Q: What are the target and the starting binder?

A: The target is an N-6 DNA methylase from Roseobacteraceae, possibly a single domain of it: MPEMVGIALEEIGNGGCDFLGMAAGELEVLDAKLGQFFTPYEVSRMMAEISLTDVDEKIAEQGFITVQEPAAGAGGMLLAVADVIEGKGLNLETSIWIEAVELSRPTYHMCYVQCAARGLAGKIICGNSLSLEVFTGAYTAAASVFFAANVDPFAKQKEQAKQAAAQEAKREEQAEAERKDRLATLGDGPVISGQQLTLF

The starting design is an 82-residue minibinder: SRRRIMRALRIKIFERVAKKVEEGMDDEELERLANAIHNVFRGLAKAKDDDEFDDDIDLARNVLVNILGLDDDEFEDLIRSA

Structure prediction before any mutation:
């Protein structure tokens, strides 16, 4: 516990730790739940290390990666991602594009300040990721650097969405074919409609 | 050392940011504050000599004292004790 806190404070001083998220959680760890494992920056850092294991290869191939956080909180996971990217010697402002959504306006403010001050390029939104409602939002200053370095940065995202839609259509075709095949197999037994079977 | 000063500034800045966020701020204030903080630390990290570093310390003073409401005496103590 004290060793992990000391490491987190050092990372805050180096610009890489979720200070605002840690400050919000510190009272619960110290006063109410000593001995319970809390998920500080170090856990977010380990998760980012795992998620970004091959990021050098992806960035060399694609020019940059995108990171989406539909429930960003104060931005701690994004800050951990930033630290991993910089630790690999990659240019933070041109190598990643972040898109963060946070429902709570005070927490959205924490996320924006931390991510923008860190130099992350992207868009931070106060909104509802389930309904897709947008209350407010802003690009970070680093976004202009990112767009200057990356012509048409979302062509790959559009292609991935197109491929996902095609795969969904193929899954629907396969499911229909499987239903027809099951009905043909049941031709010697009672005829059962799929809609008549959906009691749940 | 420069690293110690930058660390002390970062901790104090975000401590004061947390207070400002709890008090509430409009989105334009938020954007200006975030950009000012980014410029301070980018400048301090890239300072080539003591004159450039001192210029960026003055930017940090502006953020902490004029935007975030820290007393000038507290700022001087922060730098001196680092």
């Amino acid at each position: 516990m004290p060793e992990m806190v000391g490491i987190a404070l050092e990372e805050i001083g180096n610009g890489g730790c979720d200070f605002l998220g840690m400050a919000a959680g510190e009272l619960e760890v110290l006063d109410a739940k000593l001995g319970q494992f809390f998920t500080p920056y170090e856990v977010s850092r380990m998760m980012a290390e795992i998620s970004l294991t091959d990021v050098d290869e992806k960035i060399a191939e694609q020019g940059f990666i995108t990171v989406q956080e539909p429930a960003a909180g104060a931005g701690g996971m994004l800050l951990a991602v930033a630290d991993v990217i910089e630790g690999k010697g990659l240019n933070l402002e041109t190598s990643i594009w972040i898109e963060a959504v946070e429902l709570s306006r005070p927490t959205y403010h924490m996320c924006y300040v931390q991510c923008a001050a860190r130099g992350l390029a992207g868009k931070i939104i106060c909104g509802n990721s389930l309904s897709l409602e947008v209350f407010t939002g802003a690009y970070t200053a680093a976004a202009s650097v990112f767009f200057a370095a990356n012509v048409d940065p979302f062509a790959k995202q559009k292609e991935q969405a197109k491929q996902a839609a095609a795969q969904e259509a193929k899954r629907e075709e396969q499911a229909e074919a499987e239903r027809k095949d099951r009905l043909a197999t049941l031709g010697d037994g009672p005829v059962i409609s799929g809609q008549q079977l959906t009691l749940f | 050392s420069r690293r110690r000063i930058m660390r002390a500034l970062r901790i104090k800045i975000f401590e004061r940011v947390a207070k400002k966020v709890e008090e509430g701020m409009d989105d334009e204030e938020l954007e200006r504050l975030a950009n000012a903080i980014h410029n301070v630390f980018r400048g301090l990290a890239k300072a080539k000599d003591d004159d450039e570093f001192d210029d960026d310390i003055d930017l940090a003073r502006n953020v902490l004292v004029n935007i975030l409401g820290l007393d000038d005496d507290e700022f001087e103590d922060l730098i001196r004790s680092a």

Q: Where do they meet?

A: The binder's first two helices lie against a largely helical site. Target residues Tyr108, His109, Met110, Tyr112, Val113 and Ala117 form a mostly nonpolar surface, with the charged Glu10, Glu93 and Arg105 around it. All structures and outcomes here come from computation, with nothing measured.

Q: The first mutant changes leucine 30 to phenylalanine. What happens?

A: Leu30, in the binder's second helix, rests against the target's Tyr108, His109, Tyr112 and Val113. The mutant ranks far lower than the start. It cannot be placed reliably on the target, which suggests that a rigid ring fits poorly here.

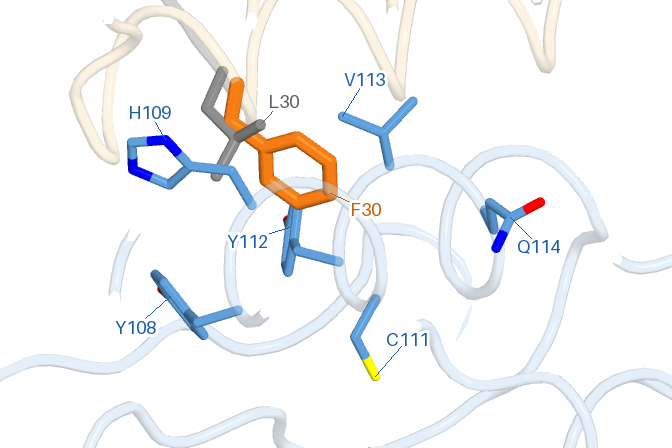
Leucine 30 to phenylalanine near target Tyr108, His109, Tyr112 and Val113, with the old side chain gray, the new one orange and target residues blue. Dashes in these pictures mark polar contacts in a single prediction; the text goes by what most predictions agree on, which may be fewer bonds.

Q: What about histidine 38 to tyrosine with arginine 42 to threonine?

A: Both are in the second helix. His38 touches the target's Ala117 and hydrogen-bonds to its backbone, while Arg42 forms a salt bridge with target Glu93. The modelled interface improves greatly, making this the running best. Tyr38 hydrogen-bonds to Glu93 and lies against Ala117, Gly119 and Ala141, while Thr42 has no lasting contact. Binder Asp27 loses its bond to target His109, and Leu30 leaves target Val113. Tyrosine plausibly covers small residues while supplying a polar partner for Glu93, but the two mutations share the credit.

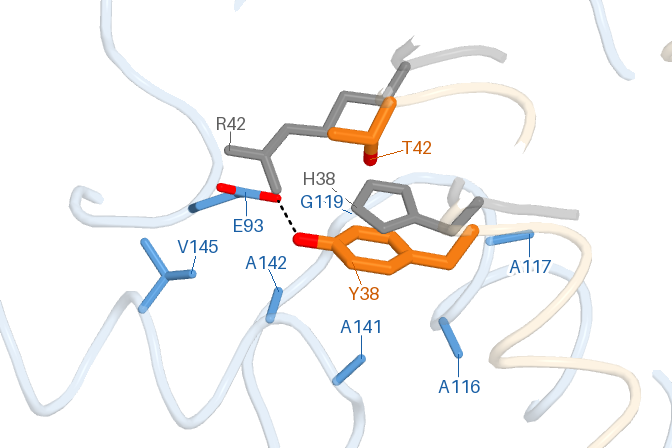
Histidine 38 to tyrosine and arginine 42 to threonine, with target Glu93, Ala117, Gly119 and Ala141.

Q: And glutamate 31 to aspartate with alanine 34 to valine?

A: In the same helix, Glu31 touches the target's Tyr112 and Ala138, and Ala34 touches Tyr112 and Val113. This mutant falls far below the running best. No dependable binding arrangement emerges, and the pair alone cannot tell us which mutation is responsible.

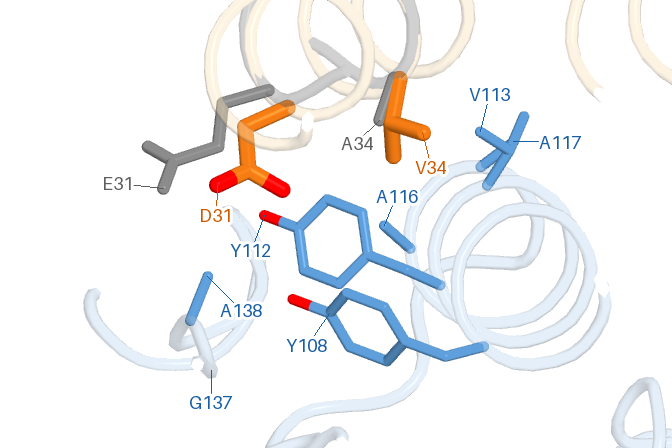
Glutamate 31 to aspartate and alanine 34 to valine, with target Tyr112, Val113 and Ala138.

Q: How does arginine 7 to glutamine with tyrosine 38 to phenylalanine fare?

A: Arg7, in the first helix, has no persistent contact, while Tyr38 bonds to target Glu93 and covers Ala117, Gly119 and Ala141. The modelled interface deteriorates sharply. The binder shifts, and Gln7 reaches the target's Gly13 and the backbone of Leu9. Phe38 keeps Ala117 and Gly119 but loses Ala141 and the Glu93 bond. The missing hydroxyl is a likely cause, though Gln7 may contribute.

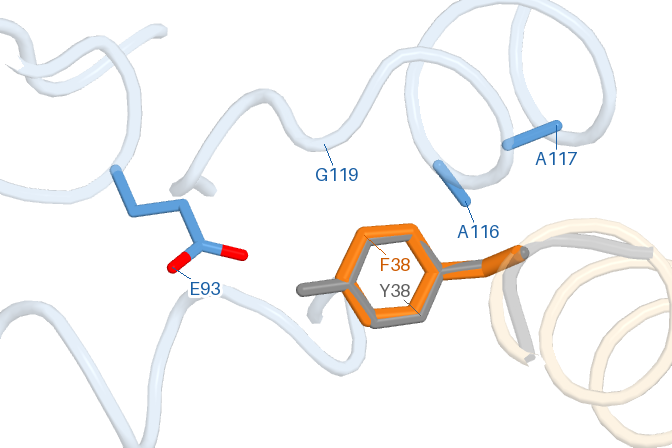
Tyrosine 38 to phenylalanine, with target Glu93, Ala117 and Gly119.

Q: What does arginine 10 to lysine do?

A: Arg10, in the first helix, touched target Gly13 at the start but has no stable partner in the running best. The mutant ranks higher and is carried forward. The binder repositions, bringing Lys10 against target Phe19 and its own Phe41 against target Ala117. Lysine keeps the charge, and its slimmer tip may allow this seating.

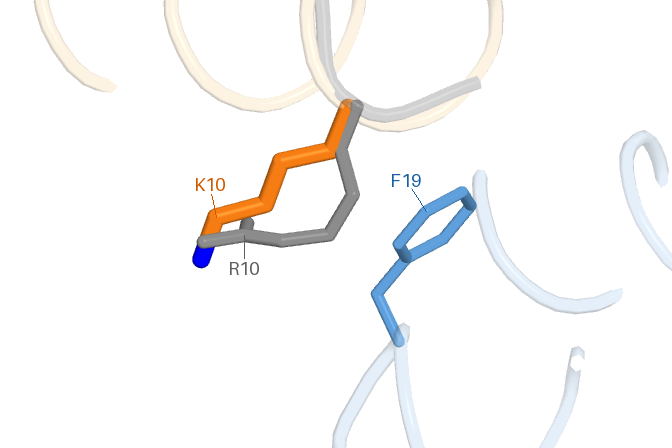
Arginine 10 to lysine, with target Phe19.

Q: And arginine 7 to lysine?

A: Arg7 again has no regular partner on the target. The ranking is about the same, so the arginine stays. The binder moves and Lys7 only grazes target Asn14, apparently adding little.

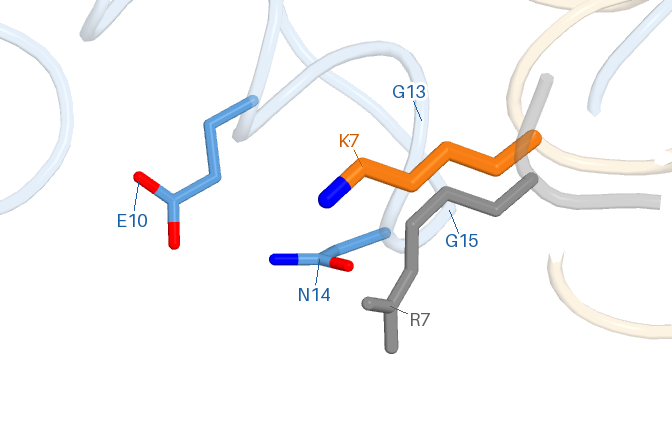
Arginine 7 to lysine, with target Glu10, Gly13 and Asn14.

Q: What comes of glutamate 22 to valine?

A: Glu22, late in the first helix, just brushes the target's Met1. The modelled interface is essentially unchanged in quality, and the mutation is not kept. After a shift, Val22 skims target Lys33, so the position seems peripheral.

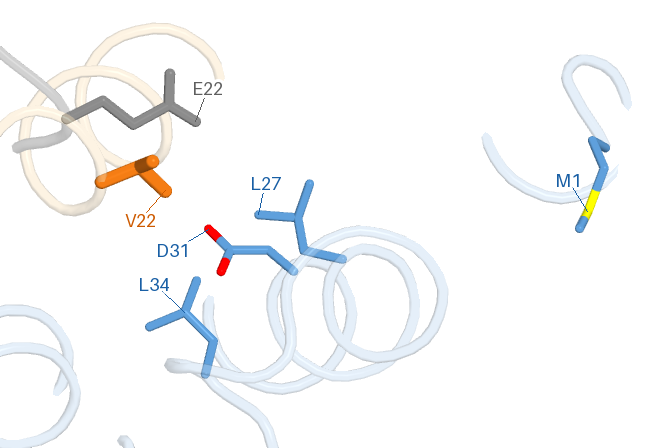
Glutamate 22 to valine, with target Met1, Leu27, Asp31 and Leu34.

Q: What about alanine 34 to valine alone?

A: Ala34 sits against the target's Tyr112 and Val113. The mutant ranks much lower, and its position on the target is uncertain. Valine's branched side chain probably needs more room than exists between the helices. It could account for the earlier result with Asp31, whose own effect remains unknown.

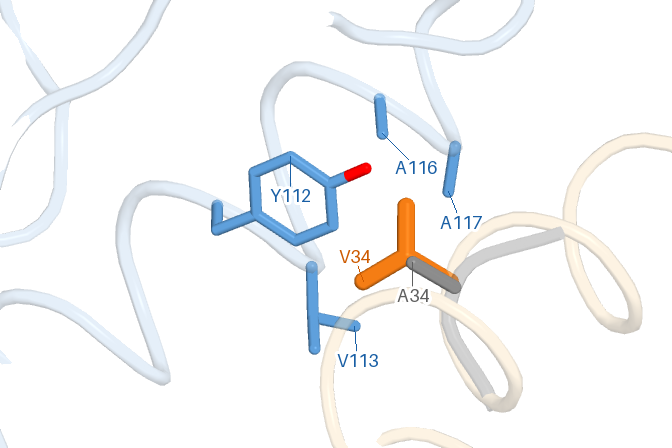
Alanine 34 to valine, with target Tyr112, Val113, Ala116 and Ala117.

Q: And phenylalanine 41 to methionine?

A: Phe41, in the second helix, leans on target Ala117. The modelled interface deteriorates. Met41 meets target Phe19 instead, and as the binder shifts, its loop residue Met25 loses contact with target His109 and a backbone hydrogen bond to Arg105. The ring may steady the binder better than a flexible chain does.

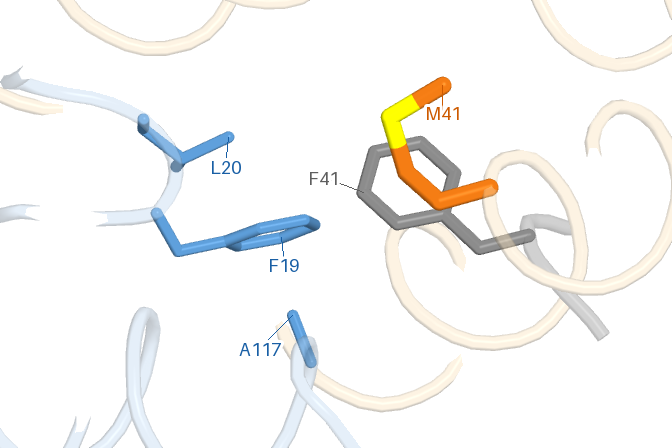
Phenylalanine 41 to methionine, with target Phe19, Leu20 and Ala117.

Q: How does leucine 30 to phenylalanine fare in the current running best?

A: Leu30 now contacts the target's Tyr108, His109 and Tyr112. The mutant ranks lower, by a smaller margin than this mutation gave before. Phe30 touches His109 and Val113 but neither tyrosine. Binder Asp27 regains its bond to His109, but Val21 and Met25 lose that histidine, and Met25 also loses Arg105. The ring seems to push the binder out of register.

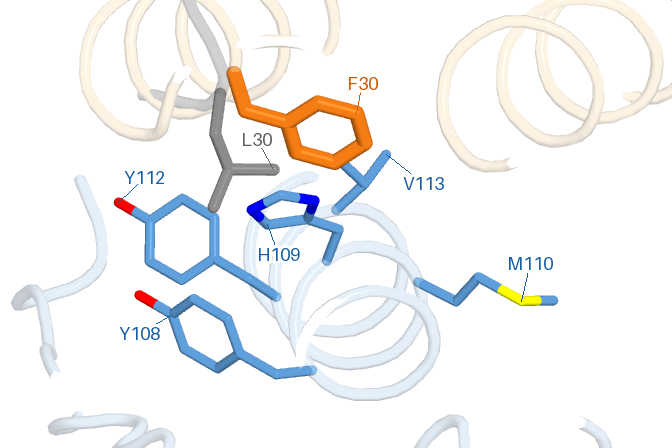
Leucine 30 to phenylalanine, with target Tyr108, His109, Tyr112 and Val113.

Q: What happens with alanine 34 to glycine?

A: The methyl group of Ala34 presses on target Tyr112 and Val113. The modelled interface improves, and this becomes the running best. Gly34 only lightly meets Tyr112 and Ala116. The binder resettles, its Phe14 gaining target Ala117 while Glu31 eases off Tyr112 and Tyr38 off Ala116. Glycine usually costs helix stability, but together with the valine result, this suggests that space matters more here.

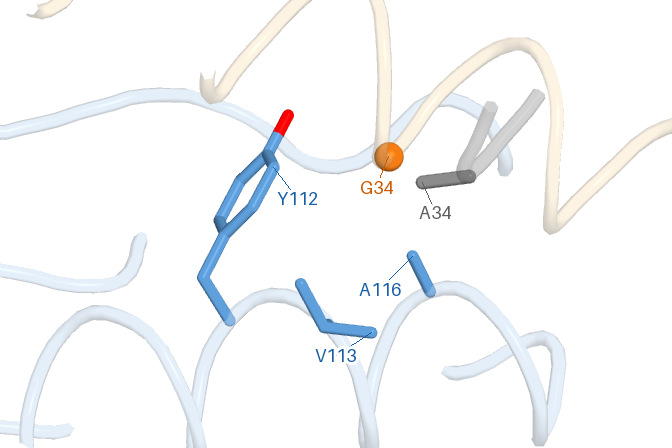
Alanine 34 to glycine, with target Tyr112, Val113 and Ala116.

Q: And glutamate 15 to glutamine?

A: Glu15, in the first helix, makes glancing contact with target Phe19. The mutant ranks about level and is set aside. Gln15 holds no contact, while binder Lys10, which had drifted from Phe19, returns to it. The charge at position 15 seems unimportant.

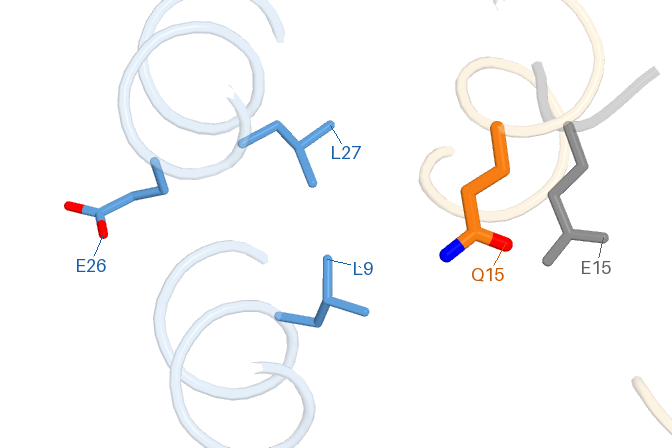
Glutamate 15 to glutamine, with target Leu9, Glu26 and Leu27.

Q: What about glutamate 31 to alanine?

A: Glu31 now only skims the target's Tyr112 and Tyr139. The ranking hardly moves, so glutamate remains. Ala31 still brushes Tyr112, suggesting that the longer, charged side chain contributes little.

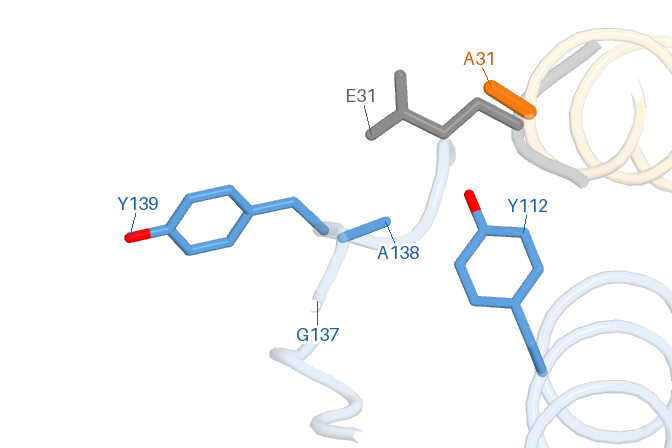
Glutamate 31 to alanine, with target Tyr112, Ala138 and Tyr139.

Q: And lysine 10 to isoleucine?

A: Lys10 has no sustained target contact in the running best. The modelled interface deteriorates greatly. Ile10 has none either, so the contacts do not explain the drop. Lysine and arginine are both long and positive, and either property might matter.

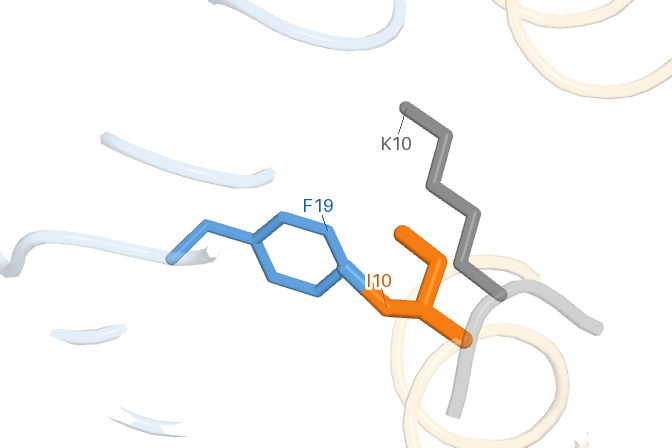
Lysine 10 to isoleucine, with target Phe19.

Q: What does valine 17 to tyrosine do?

A: Val17, in the first helix, nestles against target Val113. This mutant ranks far lower. Tyr17 reaches His109 and Met110 as well, and binder Ala18, Asp27 and Asn35 gain contacts. However, binder Leu30 loses target Tyr108 and Tyr112, and Met25 loses His109. The large ring probably displaces packing that matters more than what it adds.

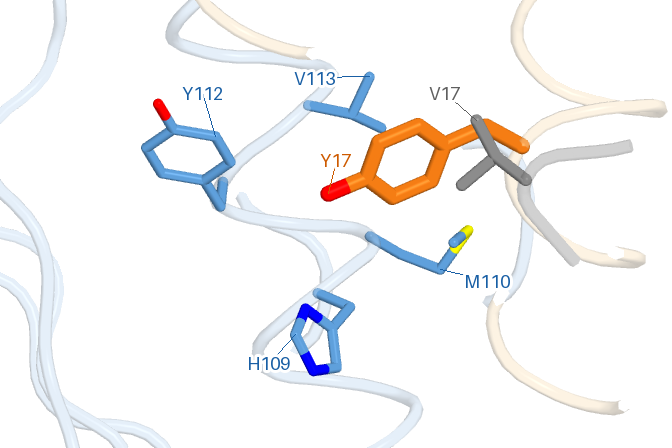
Valine 17 to tyrosine, with target His109, Met110, Tyr112 and Val113.

Q: And glutamate 31 to leucine?

A: Glu31 lies at the fringe of target Tyr112 and Tyr139. The modelled interface is no better or worse to speak of, and the mutation is dropped. Leu31 grazes those tyrosines and Ala138, seemingly too loosely to benefit from being nonpolar.

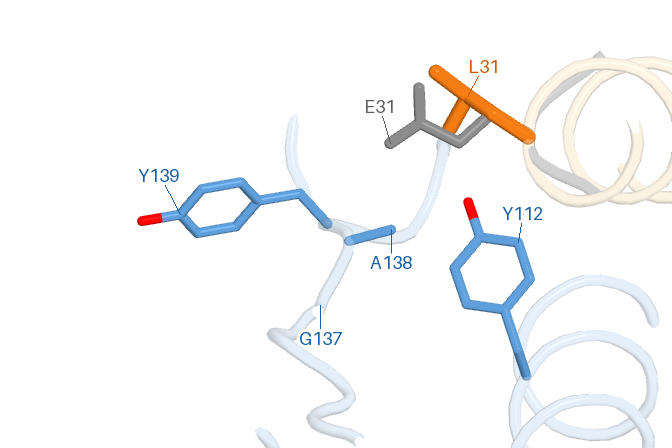
Glutamate 31 to leucine, with target Tyr112, Ala138 and Tyr139.

Q: Which design is best overall?

A: The one carrying Lys10, Gly34, Tyr38 and Thr42. It ranks far higher than the start, and its interface is predicted with confidence: SRRRIMRALKIKIFERVAKKVEEGMDDEELERLGNAIYNVFTGLAKAKDDDEFDDDIDLARNVLVNILGLDDDEFEDLIRSA

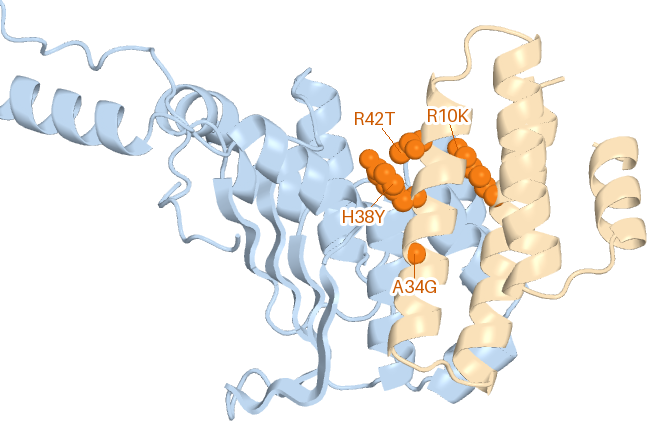
The final complex, with the target pale blue, the binder pale orange and side chains that differ from the start as orange spheres.

Q: What does this target want from a binder?

A: The predictions favor compact nonpolar side chains along its central helix: binder Val17 on Val113, Val21 on Pro106, His109 and Met110, and Leu30 on Tyr108, His109 and Tyr112. Position 34 does best as glycine. Binder Phe14, Ile37 and Phe41 gather around target Ala117, and Tyr38, introduced alongside Thr42, covers Gly119, Ala141 and Ala142 while bonding to Glu93.

Polar links border this core in the model: binder Arg7 with target Glu10, binder Asp27 with Arg105 and Thr136, and the Met25 backbone with Arg105. Lysine is the best residue tried at position 10, while 15, 22 and 31 tolerate the single mutations tried.

The predictions argue against aromatic rings at 17 and 30, valine at 34, isoleucine at 10, methionine at 41 and, less certainly, removing the Tyr38 hydroxyl. They favor side chains that fit without dislodging their neighbours, even over those that reach more of the target.